Target, a DUF967 domain protein from Dikarya: MSVAPTDLAAIEVQEISLPHFTTTTAWELGTRLRERLLPRAGLISISLANSHPLTNVVFQCVTAPGITPDHETWVARKRATVLRFGHSTWYMRNKFPGMEPGEQDRAFAEKYMMGEEERHRYAIHGGGFPIKVKGVDAIVGVIVVSGLAQTEDHQIIADTLAEYVKELEARK

Starting design, a 71-residue minibinder: STERYRGMTLAELLDAALELKRRAKGHPNRDEIDRILDDLIYDAGQSGEDDTEEMAAHRRALARALALLEQ

Backbone model:
Amino acid sequence: MSVAPTDLAAIEVQEISLPHFTTTTAWELGTRLRERLLPRAGLISISLANSHPLTNVVFQCVTAPGITPDHETWVARKRATVLRFGHSTWYMRNKFPGMEPGEQDRAFAEKYMMGEEERHRYAIHGGGFPIKVKGVDAIVGVIVVSGLAQTEDHQIIADTLAEYVKELEARK
Amino acid sequence: STERYRGMTLAELLDAALELKRRAKGHPNRDEIDRILDDLIYDAGQSGEDDTEEMAAHRRALARALALLEQ
């Protein structure tokens, strides 16, 4: 697994656009993510970009024992960040360099005028990515991984997306 | 120093954070101590205990809060 970059431009390159996104795409990405995660425990969630209170999940997987309901809370918080800001959660963390992780979290909440209750709905821990499609100006979905170190949660998605796009290009 | 927190599990670090918050009640530095420890508690548990960078950050936060408490 590659090392997660901290330069914003480099992170933004990792937030690649797909040629298309369907339920088949979600299955193919989700199963590749699972293969990369094993034997480690993680929660994978791929969902549509919807504003309805209920999340429209198109792939979800617990890879191994040890995942708890708290991991679902982290998935929801990472998804909320991606939907609001249109960038990976790791991108959002790296907007606040040169401070401790807890201070980065507080700087994020303060910059976007979040009160105490509101800040619990978001997270800037790595492992949330926008699903983008070439020719579509809005994100169409969100990929989340939770359970590894946050840099690994981020980079496993980045690596999977890069390899998947290469696979699609090779099918042409 | 972070030495006193080396080897602690996440549960033990969180217990230590709650204890420092209790001890800080009425202390002149209470607001800053609470801020440091609330940030730790807010973000603890995203990754497993084998994330050495996250655990090190937790230990640094506890050490800083303790230093403020002992002023």
């Amino acid at each position: 697994m590659s090392v997660a970059p901290t330069d914003l431009a480099a992170i933004e390159v990792q937030e690649i656009s797909l040629p298309h996104f369907t339920t088949t795409t979600a299955w193919e990405l989700g199963t590749r993510l699972r293969e990369r995660l094993l034997p480690r425990a993680g929660l994978i969630s791929i969902s549509l970009a919807n504003s309805h209170p209920l999340t429209n999940v198109v792939f979800q997987c617990v890879t191994a024992p040890g995942i708890t309901p708290d991991h679902e809370t982290w998935v929801a918080r990472k998804r909320a960040t991606v939907l609001r800001f249109g960038h990976s959660t790791w991108y959002m963390r790296n907007k606040f360099p040169g401070m401790e992780p807890g201070e980065q979290d507080r700087a994020f909440a303060e910059k976007y005028m979040m009160g105490e209750e509101e800040r619990h709905r978001y997270a800037i821990h790595g492992g949330g990515f926008p699903i983008k499609v070439k020719g579509v100006d809005a994100i169409v979905g969100v990929i989340v991984v939770s359970g590894l170190a946050q840099t690994e949660d981020h980079q496993i998605i980045a690596d999977t997306l890069a390899e998947y796009v290469k696979e699609l290009e090779a099918r042409k | 120093s972070t030495e006193r927190y080396r080897g602690m599990t996440l549960a033990e670090l969180l217990d230590a954070a709650l204890e420092l918050k209790r001890r800080a009640k009425g202390h002149p530095n209470r607001d800053e101590i609470d801020r440091i420890l609330d940030d730790l508690i807010y973000d603890a548990g995203q990754s497993g205990e084998d994330d050495t960078e996250e655990m090190a950050a937790h230990r640094r936060a506890l050490a800083r809060a303790l230093a403020l408490l002992e002023q």

All structures and binding outcomes here are computed predictions; none has been measured in the laboratory.

## Step 1: R35N

Arg35, in the binder's second helix, rests against the target's Arg106 despite their shared positive charge. How does a neutral asparagine fare there?

Result: Predicted affinity is lower, and the starting design remains the running best. The variant cannot be placed reliably on the target. Arginine's long side chain may contribute more than the repulsion costs.

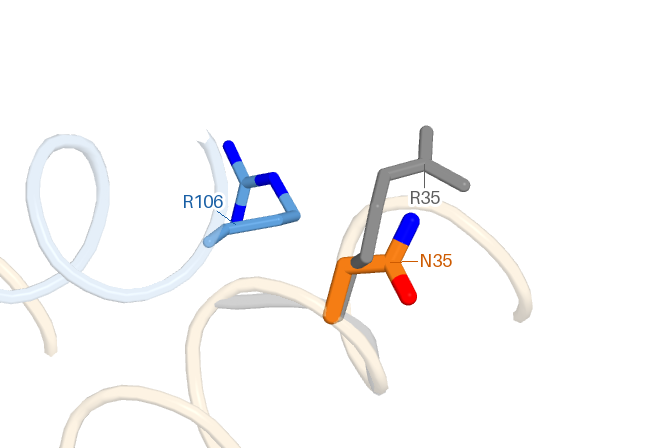
R35N near target Arg106, overlaid on the earlier pose, with the old side chain gray, the new one orange and target residues blue. Here and below, any dashes link polar atoms that lie close in one sampled model; the description keeps to bonds found in a majority of the models.

## Step 2: D43K and R64L

The binder's Asp43, in helix 2, touches the target's His125 and lies near the similarly charged Asp105. Arg64, in helix 3, forms a salt bridge with target Glu103. What happens when they become lysine and leucine?

Result: The pair underperforms badly in silico and is dropped. No trustworthy pose emerges. Lysine may be too long, and leucine cannot form the salt bridge, but their effects cannot be separated.

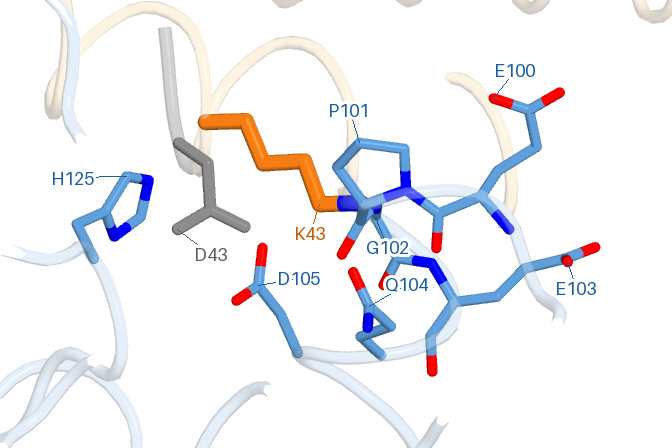
D43K overlaid on the earlier pose, near target Asp105 and His125.

## Step 3: D43S

What if binder Asp43, beside target Asp105 and His125, becomes serine instead?

Result: Predicted affinity is higher, making this the running best. Ser43 only grazes target Trp74, Asp105 and His125. A small, neutral side chain probably relieves repulsion from Asp105 without crowding the site.

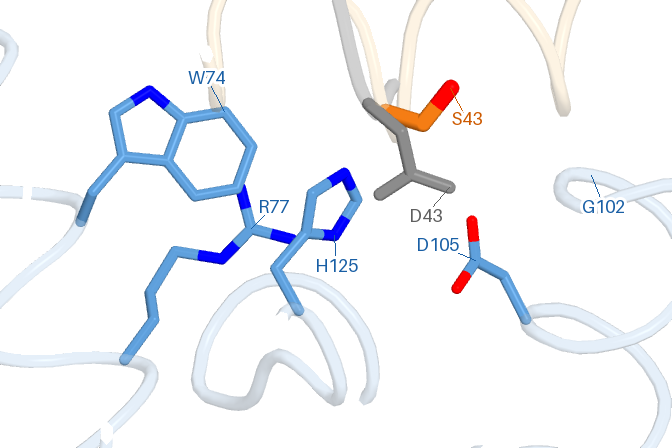
D43S among target Trp74, Asp105 and His125.

## Step 4: R60K

Arg60, in binder helix 3, lies against target Glu100 and forms a salt bridge with it. Can lysine do the same job?

Result: The variant is inferior by the score and is set aside. Lys60 makes no lasting target contact, and binder Tyr42 loses its hydrogen bond to target Arg77. Positive charge alone seems insufficient; arginine's reach and broad guanidinium group may matter.

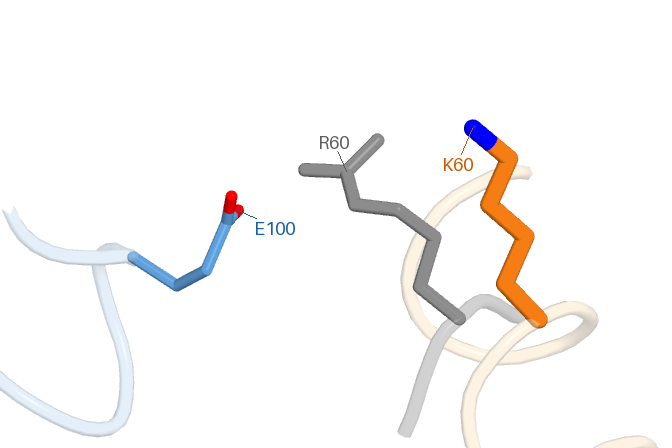
R60K beside target Glu100.

## Step 5: Y42E

Tyr42, in binder helix 2, contacts target Arg77, Asp105, Arg119 and His120, with hydrogen bonds to Arg77 and the backbone of Arg119 and Tyr122. How does glutamate compare?

Result: It underperforms in silico, so tyrosine stays. Glu42 forms salt bridges with both arginines and a hydrogen bond to His120. These apparently cannot replace the ring's broad packing and the backbone hydrogen bonds.

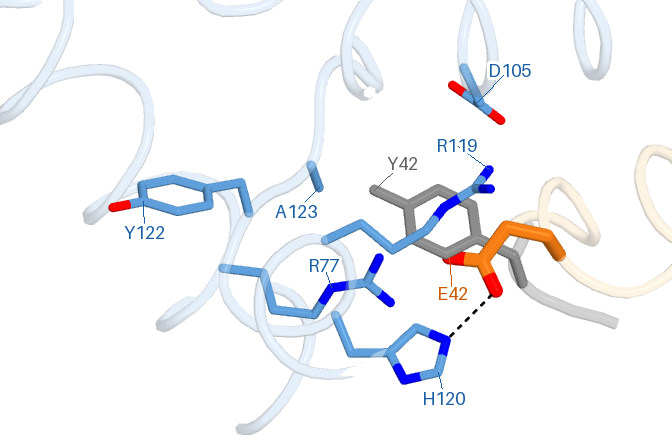
Y42E among target Arg77, Asp105, Arg119 and His120.

## Step 6: D39N and R60Q

Asp39, in binder helix 2, touches target Gly102 and Arg106 and forms salt bridges with Arg106 and Arg119. Binder Arg60 pairs with target Glu100. What follows from making both neutral amides?

Result: Predicted affinity is far lower, and neither mutation is kept. The binder's placement becomes uncertain. Removing salt bridges from two helices at once is a plausible cause, though each mutation's share is unknown.

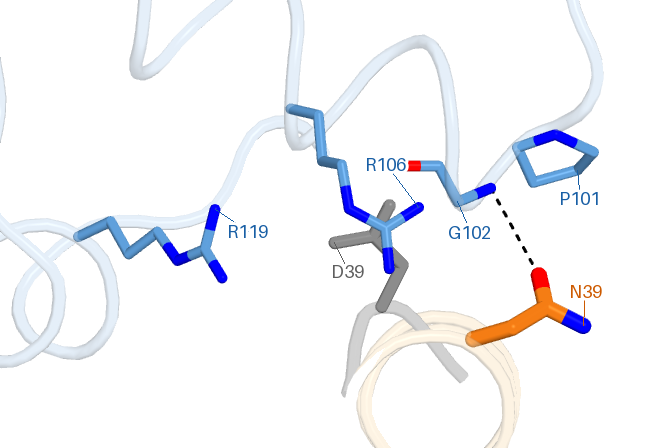
D39N near target Gly102, Arg106 and Arg119.

## Step 7: D39Y

What does tyrosine do in place of binder Asp39, the partner of target Arg106 and Arg119?

Result: Predicted affinity is about level, and the running best keeps aspartate. Tyr39 lies against target Pro101, Gly102, Asp105 and His125, hydrogen bonding to His125 and Gln150, while binder Tyr42 loses contact with Asp105 and Arg119. Gains and losses seem to cancel, so negative charge is not indispensable here.

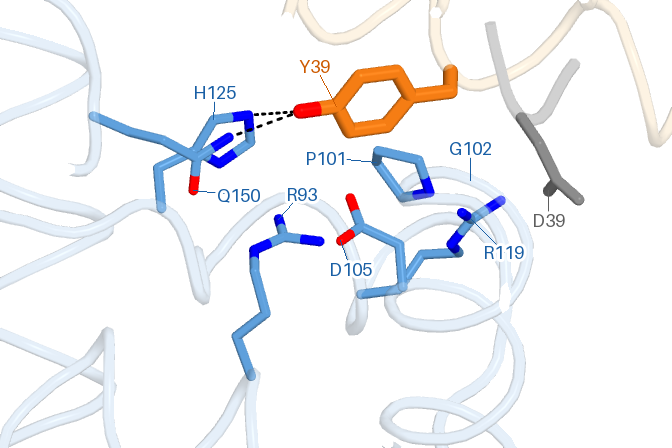
D39Y with target Pro101, Gly102, Asp105, His125 and Gln150.

## Step 8: A57Y

Ala57, in binder helix 3, touches target Pro101. How does a much larger tyrosine fare?

Result: The variant outperforms the running best in silico and replaces it. Tyr57 spreads across target Glu100, Pro101 and Gly102 and hydrogen bonds to the Gly102 backbone. Aromatic rings pack well against proline, which likely outweighs losses such as the salt bridge from binder Asp39 to target Arg119.

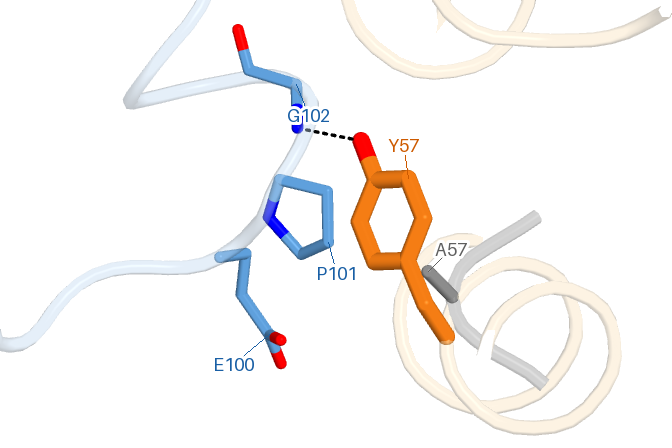
A57Y beside target Glu100, Pro101 and Gly102.

## Step 9: L18Y

Leu18, in binder helix 1, has no consistent contact with the target. Does tyrosine there make a difference?

Result: The two designs are roughly tied by the score, and leucine stays. Tyr18 is also off the interface. Binder Tyr42 regains a hydrogen bond to the backbone of target Tyr122, with no evident benefit.

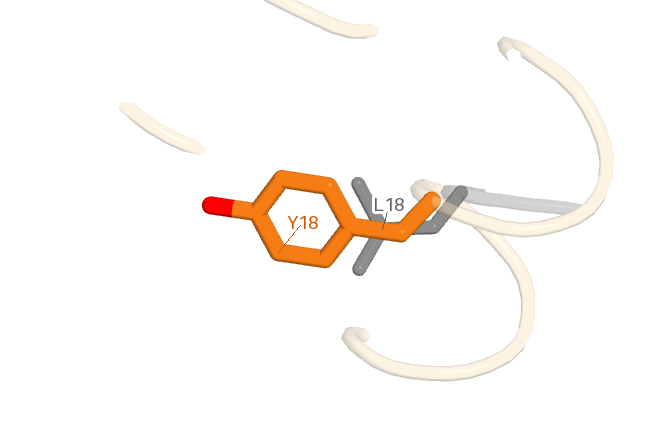
L18Y, with no target residue close enough to show.

## Step 10: H58M

His58, in binder helix 3, makes no stable target contact. What does methionine bring?

Result: Predicted affinity is higher, and H58M joins the running best. Met58 makes no stable target contact either, so the contacts do not explain the gain. Methionine favors helices and might steady the one carrying Tyr57 and Arg60.

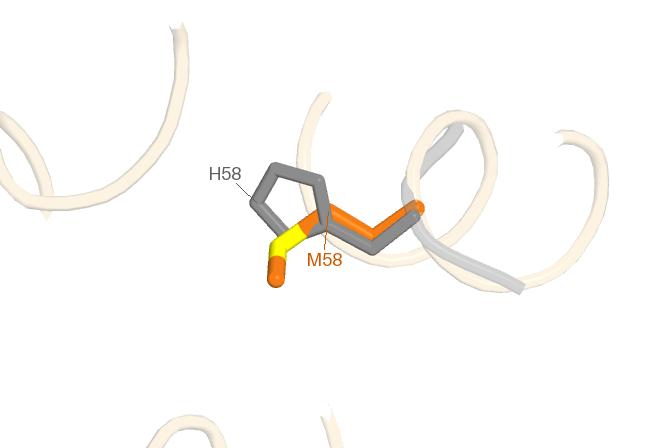
H58M, with no target residue in range.

## Step 11: R35Y

Binder Arg35 still rests against the positively charged target Arg106. How does an uncharged aromatic ring compare?

Result: Tyrosine is far inferior by the score and is discarded. It contacts target Asp105, Arg106, Ala109 and Arg119, but the binder shifts. Binder Asp39 loses its salt bridge to Arg106 and approaches the negative Asp105. Since asparagine also fares worse, arginine may help hold helix 2 in position.

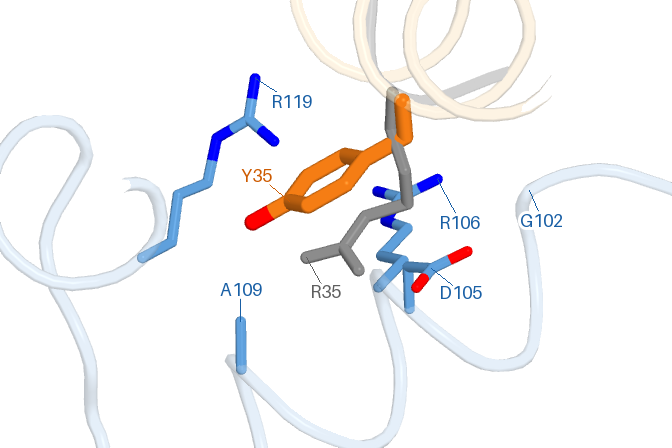
R35Y near target Asp105, Arg106, Ala109 and Arg119, with the old binder overlaid on the new pose.

## Step 12: D51I

Asp51, in the binder loop between helices 2 and 3, touches target Ala149 and hydrogen bonds to the Gln150 backbone. What happens with hydrophobic isoleucine?

Result: Predicted affinity is lower, so aspartate remains. Ile51 still meets Ala149 but lacks the hydrogen bond, and binder Gly45 and Gln46 lose some target contacts. A polar side chain may suit this loop better.

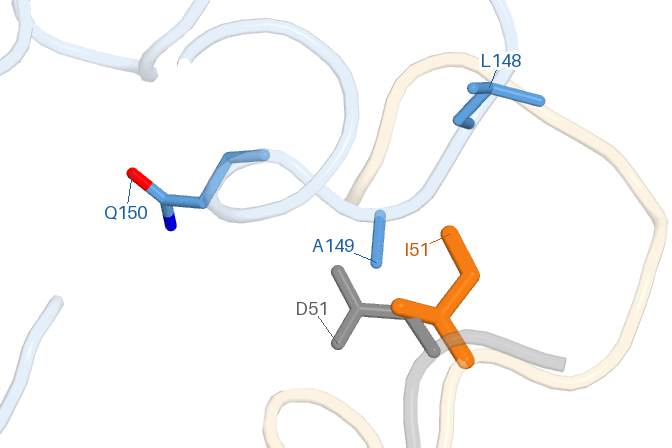
D51I beside target Ala149 and Gln150.

## Step 13: E49D and E54M

Glu49, in the same binder loop, has no persistent target contact, while Glu54, in helix 3, brushes target Pro101 and Gln150. How do aspartate and methionine fare in their places?

Result: Together they are superior by the score, and both carry forward. Asp49 stays off the interface and Met54 just grazes Gln150. Binder Ser43 gains hydrogen bonds to target Asp105 and the Gly102 backbone, while Gly45 and Gln46 lose contacts. Subtle repositioning may be responsible, but neither mutation can be credited individually.

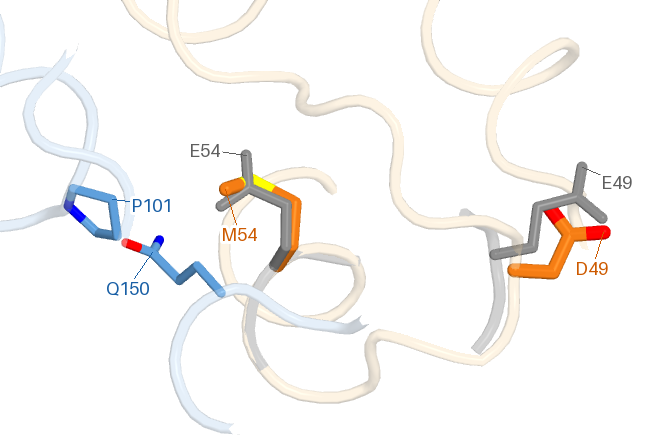
E54M and E49D, with target Pro101 and Gln150.

## Step 14: R60L

Binder Arg60 continues to form a salt bridge with target Glu100. What is the effect of leucine?

Result: Predicted affinity is much lower, and arginine is retained. No dependable pose is found. Leucine cannot pair with a carboxylate, and this outcome, like that of lysine, suggests that the bridge is an important anchor.

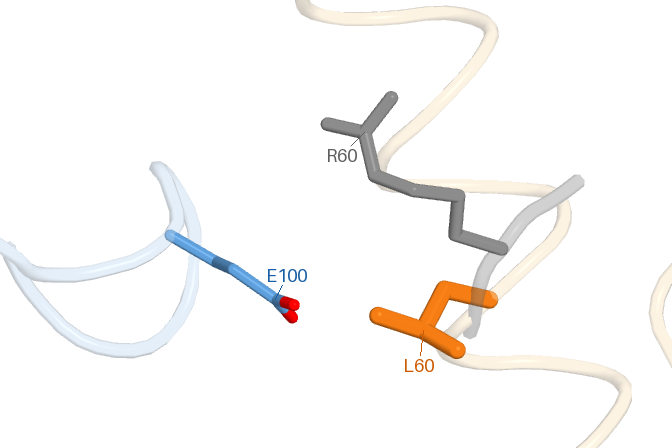
R60L near target Glu100.

## Step 15: Q46N and Y57H

Gln46, in the binder loop, touches target Trp74. Binder Tyr57 covers target Glu100, Pro101 and Gly102. What comes of the smaller asparagine and histidine?

Result: The pair underperforms by a wide margin in silico and is not kept. Asn46 still touches Trp74 and adds hydrogen bonds to target Lys78, Ser146 and Asp153. His57 keeps Pro101 and the hydrogen bond to the Gly102 backbone, but no longer packs against Glu100 or Gly102. Reduced coverage may contribute, though either mutation could be responsible.

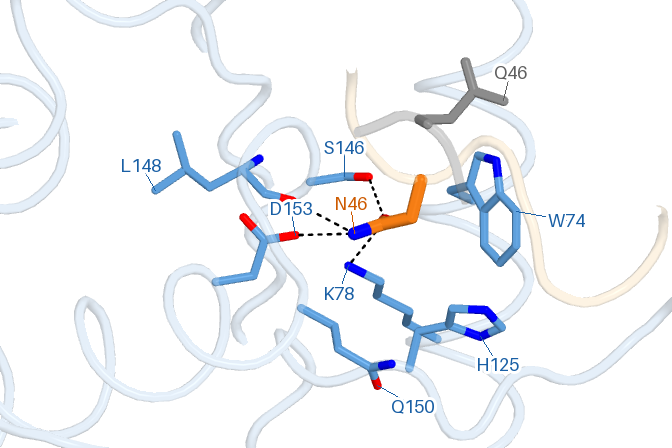
Q46N among target Trp74, Lys78, Ser146 and Asp153.

## Step 16: L40A

Leu40, in binder helix 2, has no regular contact with the target. Does trimming it to alanine matter?

Result: Predicted affinity is essentially unchanged, and the running best stands. Ala40 is likewise off the interface. Binder Ser43 loses its hydrogen bond to the target's Gly102 backbone, apparently at little cost.

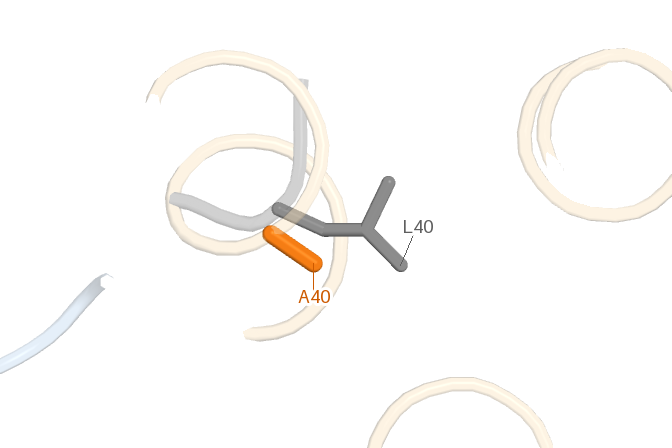
L40A, with no target residue nearby.

## Step 17: Y57A

Binder Tyr57 lies across target Glu100, Pro101 and Gly102, hydrogen bonding to the last. With the other retained mutations in place, how does the original alanine fare?

Result: Alanine is inferior by the score, so tyrosine stays. Ala57 reaches only Pro101. Binder Ser43 and Met54 now touch that proline too, but seemingly cannot replace the ring's coverage and hydrogen bond.

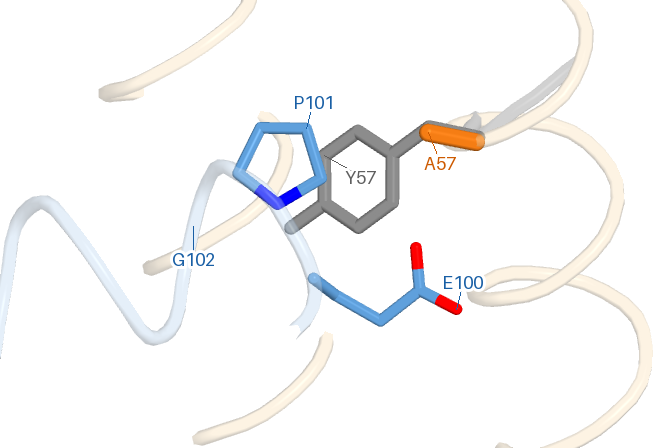
Y57A beside target Glu100, Pro101 and Gly102.

## Step 18: L13K

Leu13, in binder helix 1, makes no sustained target contact. What does a charged lysine do there?

Result: The variant performs about equally in silico and is not adopted. Lys13 also stays clear of the target, which probably explains the tolerance. Binder Ser43 again loses its hydrogen bond to target Gly102.

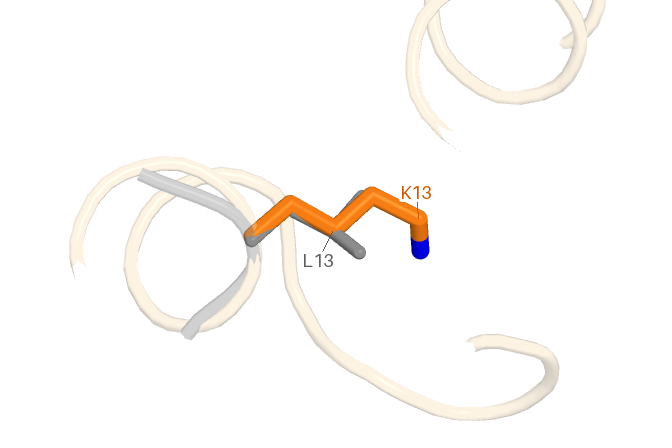
L13K, with no target residue near enough to draw.

## What this target wants

The best design overall, from step 13, carries D43S, E49D, E54M, A57Y and H58M. Its predicted affinity is far higher than the starting design's, and its interface is modelled with confidence.

Final design: STERYRGMTLAELLDAALELKRRAKGHPNRDEIDRILDDLIYSAGQSGDDDTEMMAYMRRALARALALLEQ

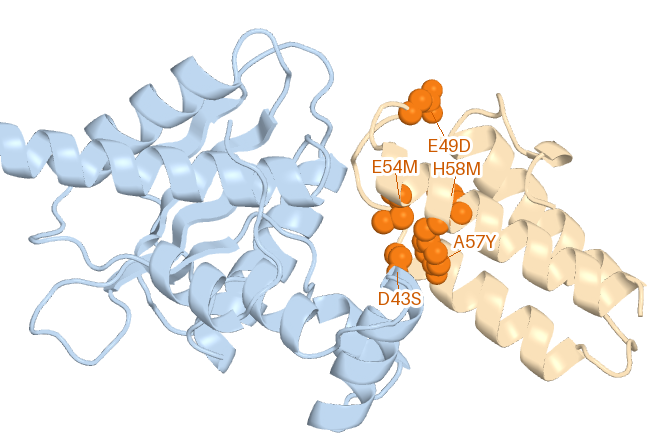
The final complex, with the target pale blue, the binder pale orange and side chains that differ from the start as orange spheres.

On binder helix 2, the predictions favor tyrosine at 42, reaching target Arg77, Asp105, Arg119 and His120, and a small, neutral serine at 43, hydrogen bonding to target Gly102, Asp105 and His125. Binder Asp39 pairs with target Arg106, although tyrosine does about as well. Arginine beats both alternatives tried at 35.

On helix 3, they favor tyrosine at 57 over target Glu100, Pro101 and Gly102, and arginine at 60 facing Glu100. Binder Arg64 pairs with target Glu103 but is never tested alone. Methionine at 58 helps for reasons the contacts leave open. In the loop, binder Gln46 meets target Trp74, and aspartate is preferred to isoleucine at 51, beside target Ala149.

The predictions argue against replacing Arg60, even with lysine, giving up the ring at 42 or 57, or putting negative charge at 43 beside target Asp105. New salt bridges or hydrogen bonds do not guarantee higher predicted affinity, and the mutations tried at 13, 18 and 40, away from the interface, make little difference.